Researcher: This site on a bacterial mRNA interferase mixes greasy side chains, charged groups and exposed loop backbone. How does a nanobody cover the greasy parts while giving the polar ones partners in place of water?

The target is: MFKRGGIYSVNLAVEGEGAKEPCPCLVVSNNISNEFSPVVTIVPLSFSNMEKIYEFETFLPAPNNGLGKDAKISSHIIITIDKTKVVGERLGFLTKGLMEKVDKSLKFQLGL

The starting nanobody, numbered sequentially rather than by an antibody scheme, is: EVQLLESGGGEVQPGGSLRLSCAASGFTVSNYFMSWYRQAPGKQREWVSVIYGSGGTVYAESVKGRFTISRDNAKNTLYLQMSSLRAEDTAVYYCAKRNLDGIFPSNYWGQGTLVTVKP

Co-folded model of the target and the binder:
Amino acid sequence: MFKRGGIYSVNLAVEGEGAKEPCPCLVVSNNISNEFSPVVTIVPLSFSNMEKIYEFETFLPAPNNGLGKDAKISSHIIITIDKTKVVGERLGFLTKGLMEKVDKSLKFQLGL
Amino acid sequence: EVQLLESGGGEVQPGGSLRLSCAASGFTVSNYFMSWYRQAPGKQREWVSVIYGSGGTVYAESVKGRFTISRDNAKNTLYLQMSSLRAEDTAVYYCAKRNLDGIFPSNYWGQGTLVTVKP
Repeated sequence: MFKRGGIYSVNLAVEGEGAKEPCPCLVVSNNISNEFSPVVTIVPLSFSNMEKIYEFETFLPAPNNGLGKDAKISSHIIITIDKTKVVGERLGFLTKGLMEKVDKSLKFQLGL
Repeated sequence: EVQLLESGGGEVQPGGSLRLSCAASGFTVSNYFMSWYRQAPGKQREWVSVIYGSGGTVYAESVKGRFTISRDNAKNTLYLQMSSLRAEDTAVYYCAKRNLDGIFPSNYWGQGTLVTVKP
């Protein structure tokens, strides 16, 4: 069952790639949609340019993120995918405080 | 210089088990996302499993419950324990270090080790 704030491995299609290697992503869709819809909305995690955290990004520290590596949550890259693209079990959860920061970044990106 | 050296491949009967090893040099395996891939003759290379820096693991549906990815940080070595092997598991198995530049990372590949599951 997909939950808002959960980190999952997602098979994102890339141009010219033969391998279906999954990427870590955060579920940001509401839990009604997560339960009943064939799709979920995600934002990917990034591991580059860690020296600068833009307003549409949220820093995700390594402890408790399921990955063991500091990351940024890229709330400017918002993707809705078929649930069948999610691979394996949930890797981790964001704290309520981190999700509140993600919410702010999403509102910023979307002009809300 | 990054190097990945796979070993442990061979011939096995259906239902059998094998343990693949990937000795890494030039980097520390626990600092990276490490993966196994496989390529059967005439097919595209396909992802099998990944282990994240935290130790979290994810498996392709075709191998879930039968294969286990692990690592030994002291030996700087990645493993794939394969059990309940089937004919469709016959392939060259590759160790991969994920290059995390950008959202869609690329891989550095080992040379591969052949696993043959006899009919």

Modeller: We can compare substitutions round by round against the baseline, the best design so far. All structures and outcomes here come from computation, not experiment.

Researcher: True or false: N107R changes predicted binding very little.

Modeller: True, so the baseline stays. In CDR3, N107 only grazes target E21. Arginine forms a salt bridge with it, but binder R98 loses its own, suggesting that one bridge simply replaces another.

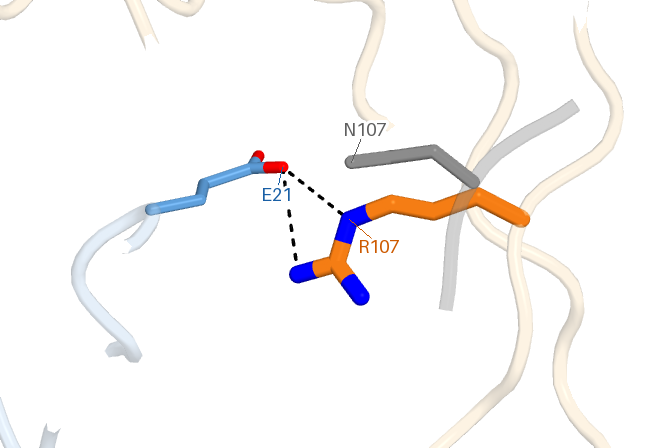
N107R beside target E21, with the old side chain gray, the new one orange and target residues blue. Each close-up shows one of several predicted models, with close polar atoms joined by dashes; only those that persist from model to model count as bonds in the text.

Researcher: Y52S: keep or toss?

Modeller: Toss; predicted binding worsens greatly. Y52 in CDR2 hydrogen-bonds to target S9 and rests against target L67 and L91. The variant cannot be placed reliably, but serine is presumably too short to cover those leucines.

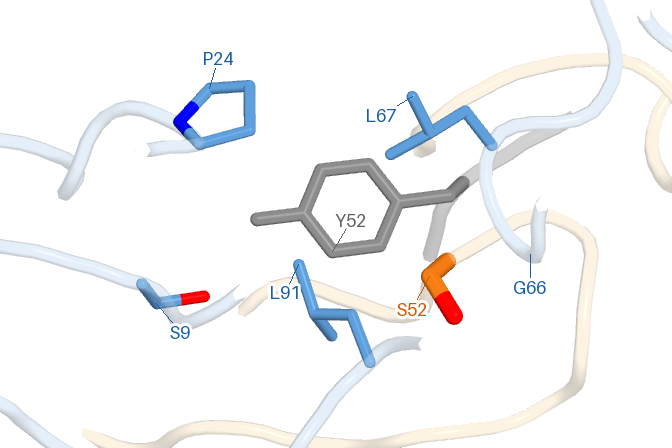
Y52S with target S9, P24, G66, L67 and L91.

Researcher: Any binding penalty from Y52R?

Modeller: Yes, a large predicted penalty, again without a trustworthy structure. Arginine has length, but its charged tip probably suits the leucine patch poorly compared with tyrosine's ring.

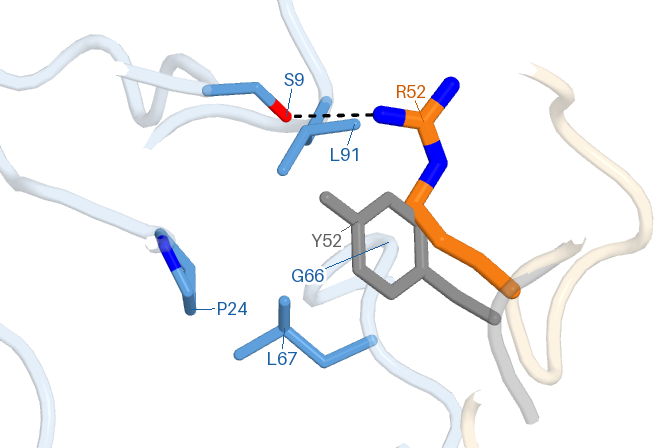
Y52R with target S9, P24, G66, L67 and L91.

Researcher: Does G53V gain or lose affinity?

Modeller: It gains a great deal of predicted affinity and becomes the baseline. This CDR2 position keeps its backbone hydrogen bond to target L67, while valine adds packing against target G68. It may also stiffen the binder's loop.

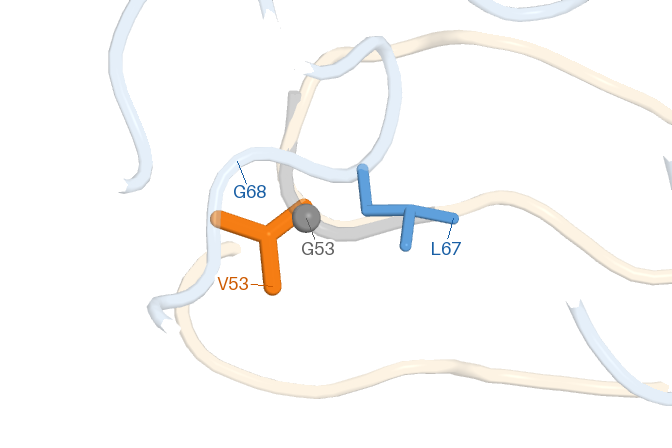
G53V with target L67 and G68.

Researcher: True or false: S35R changes binding very little.

Modeller: False; modelled binding deteriorates sharply. S35 in CDR1 hydrogen-bonds to target E21. Arginine offers a complementary charge but yields no dependable binding geometry, perhaps because it is too bulky here.

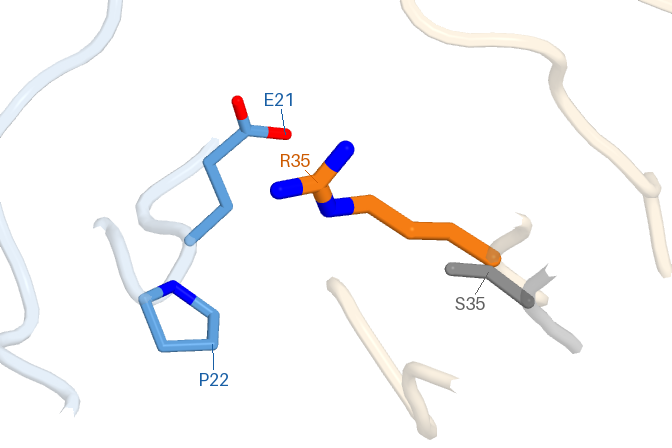
S35R with target E21 and P22.

Researcher: N31S: keep or toss?

Modeller: Either. Predicted binding is essentially unaffected, and the baseline stands. Neither residue at this CDR1 position touches the target consistently.

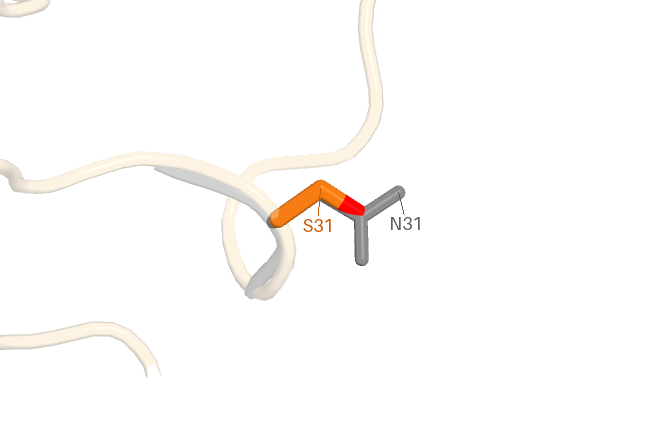
N31S, with no target residue near enough to draw.

Researcher: Any penalty from V50R/S54G?

Modeller: Yes, a heavy computed penalty. In CDR2, V50 only brushes target E21, whereas arginine salt-bridges to it, packs against target P22 and hydrogen-bonds to that proline's backbone. Glycine at 54 retains the backbone bond to target L67 but gives up serine's packing and its hydrogen bond to target G66. Binder F33, S35 and W47 also lose contacts. Crowding by arginine, loss of serine or both could be responsible.

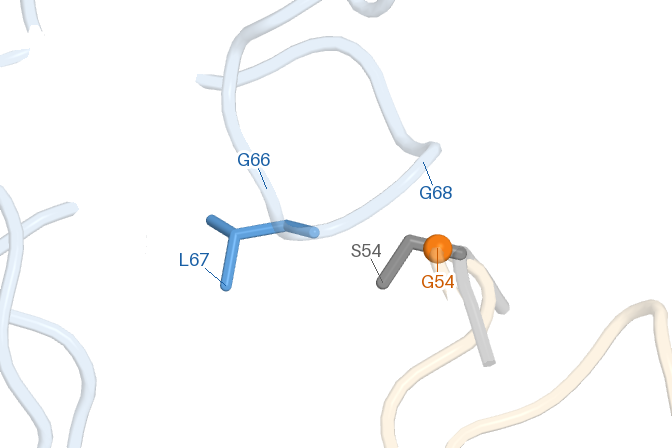
S54G with target G66, L67 and G68.

Researcher: Does N31S/G56A gain or lose affinity?

Modeller: It gains predicted affinity, and both substitutions enter the baseline. Binder position 31 still has no consistent contact, while 56 in CDR2 goes from none to lightly touching target G66 and L91. Since N31S alone is neutral, alanine is the likelier contributor, though such faint contact explains little.

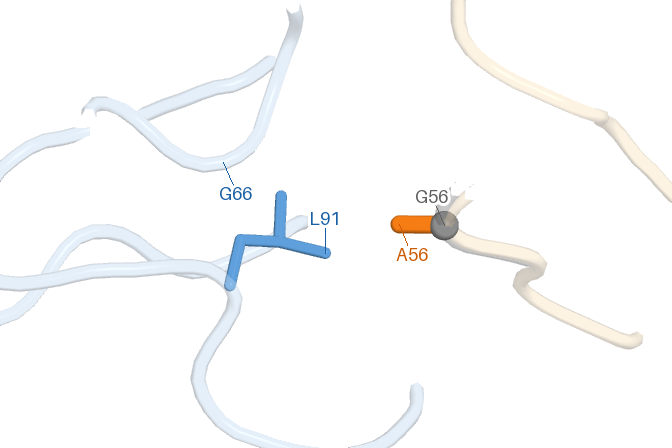
G56A with target G66 and L91.

Researcher: True or false: L100E makes little difference to binding.

Modeller: False; predicted binding improves, and L100E is carried forward. L100 in CDR3 lies against target F47 and K69. Glutamate keeps the F47 contact and forms a salt bridge with K69, so it plausibly serves both ring and charge. Elsewhere, binder S31 gains a backbone hydrogen bond to K69, binder V53 meets that same lysine, and framework Q44 reaches target E17.

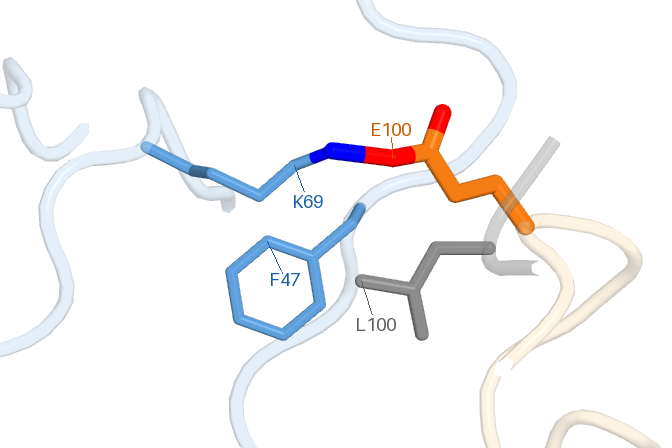
L100E with target F47 and K69.

Researcher: F33M: keep or toss?

Modeller: Toss; binding is expected to be far weaker. F33 in CDR1 spans target F47, L67 and K69, while methionine retains only F47. Binder Q44 also leaves target E17. A flexible chain apparently cannot replace the broad ring.

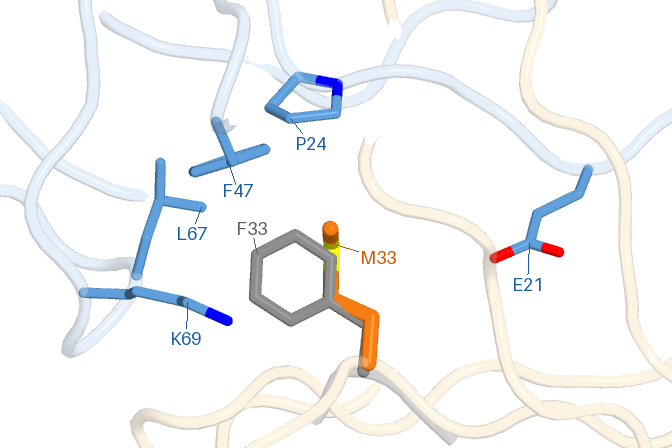
F33M with target residues including F47, L67 and K69.

Researcher: Any penalty from F33L?

Modeller: Yes, a large one in the predictions. Leucine likewise holds target F47 but loses L67 and K69. Binder P105, N107 and W109 gain contacts as Q44 and W47 lose some. Both replacements suggest that hydrophobicity is insufficient without the ring's shape.

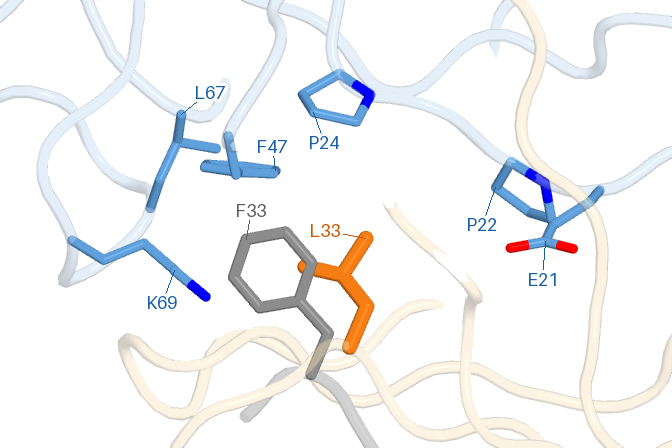
F33L with target residues including F47, L67 and K69.

Researcher: Does S35K gain or lose affinity?

Modeller: It loses much predicted affinity, although serine's hydrogen bond to target E21 becomes a salt bridge. Binder R98 and N107 add contacts, but Q44 and W47 lose theirs with target E17, G18 and A19. As with arginine, a long side chain may not fit without disturbing this target loop.

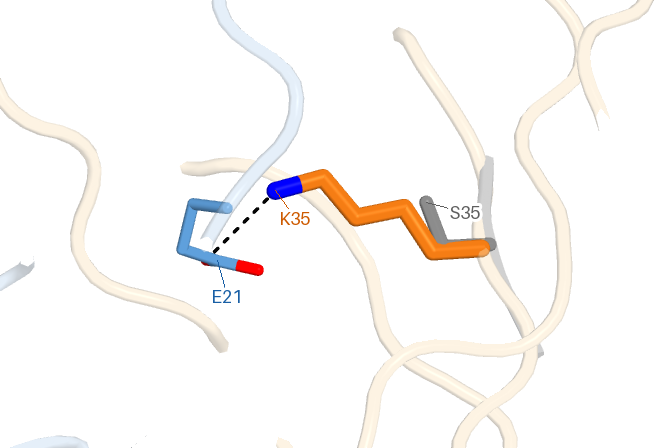
S35K with target E21.

Researcher: True or false: N107H changes binding very little.

Modeller: True, by prediction, so the baseline holds. Histidine turns a glancing contact with target E21 into a hydrogen bond, while binder Q44 slips off target E17. That E21 already has several partners, so another may add little.

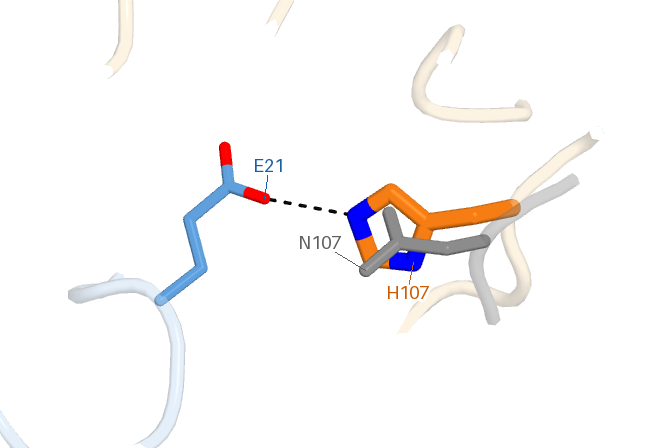
N107H with target E21.

Researcher: R98H/N107K: keep or toss?

Modeller: Toss; computed binding worsens. In CDR3, histidine still touches target E21 but lacks arginine's salt bridge, and lysine loses even asparagine's faint contact. Binder S35 and Q44 lose interactions too, despite gains at Y37 and D101. The missing bridge is a plausible cause, but neither substitution appears alone.

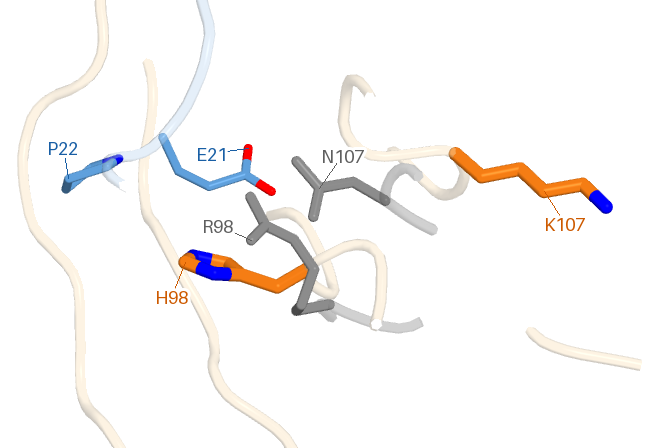
R98H/N107K with target E21 and P22.

Researcher: Any penalty from I103T?

Modeller: None predicted, and no bonus either, so isoleucine stays. I103 in CDR3 nestles against target P44 and I77, whereas threonine merely skims target S48. Binder S31, Q44 and W47 also shed contacts. These losses leave the neutral result unexplained.

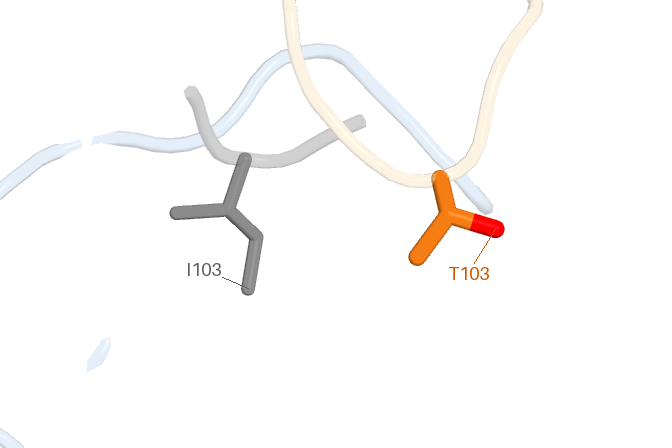
I103T, with the old binder laid onto the new pose and no target residue near enough to draw.

Researcher: Does Y52F/I103W gain or lose affinity?

Modeller: It loses modelled affinity. Phenylalanine keeps target L67 and L91 and adds P24, but lacks the hydroxyl that bonds to target S9. Tryptophan abandons isoleucine's packing without finding a stable partner. Binder S31 and E100 also lose their polar links to target K69. The loss cannot be assigned to either substitution alone.

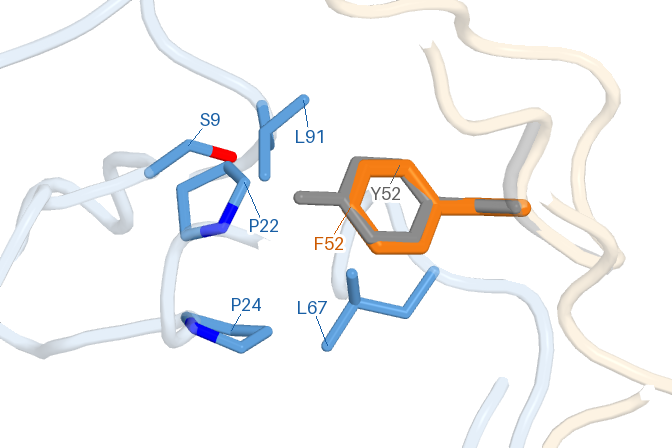
Y52F with target S9, P22, P24, L67 and L91.

Researcher: Which design ranks highest overall?

Modeller: The one carrying N31S/G53V/G56A/L100E, predicted to bind far better than the start, with a confidently modelled interface: EVQLLESGGGEVQPGGSLRLSCAASGFTVSSYFMSWYRQAPGKQREWVSVIYVSGATVYAESVKGRFTISRDNAKNTLYLQMSSLRAEDTAVYYCAKRNEDGIFPSNYWGQGTLVTVKP

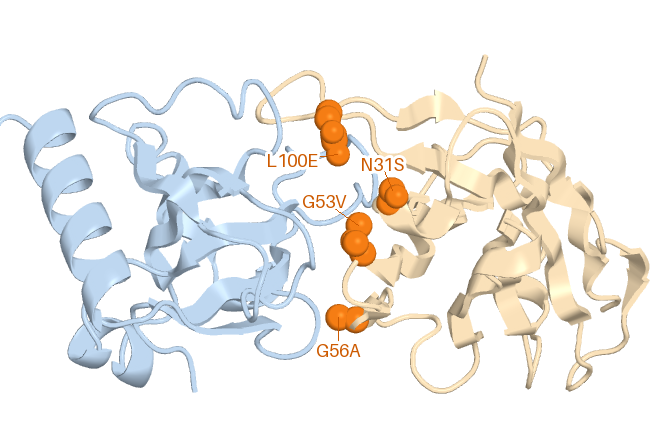
The final complex, target pale blue and binder pale orange, with side chains that differ from the start as orange spheres.

Researcher: What does this target want from a binder?

Modeller: The predictions favor aromatic rings on its hydrophobic patches: binder F33 across target F47, L67 and K69, and binder Y52 on target L67 and L91, with its hydroxyl toward S9. Along the target's G66 to K69 loop, they favor backbone hydrogen bonds from binder 53 and 54, valine at 53, probably alanine at 56, and glutamate at 100 to pair with the lysine.

Around target E21, the favored design keeps small, polar S35 and positively charged R98, supported by framework Y37 and W47. Binder positions 31, 103 and 107 tolerate the single substitutions tried. The predictions argue against replacing either ring with a nonaromatic side chain or putting a long, positive residue at 35. Extra salt bridges to target E21 bring no predicted gain in these variants, and each comes with the loss of existing contacts.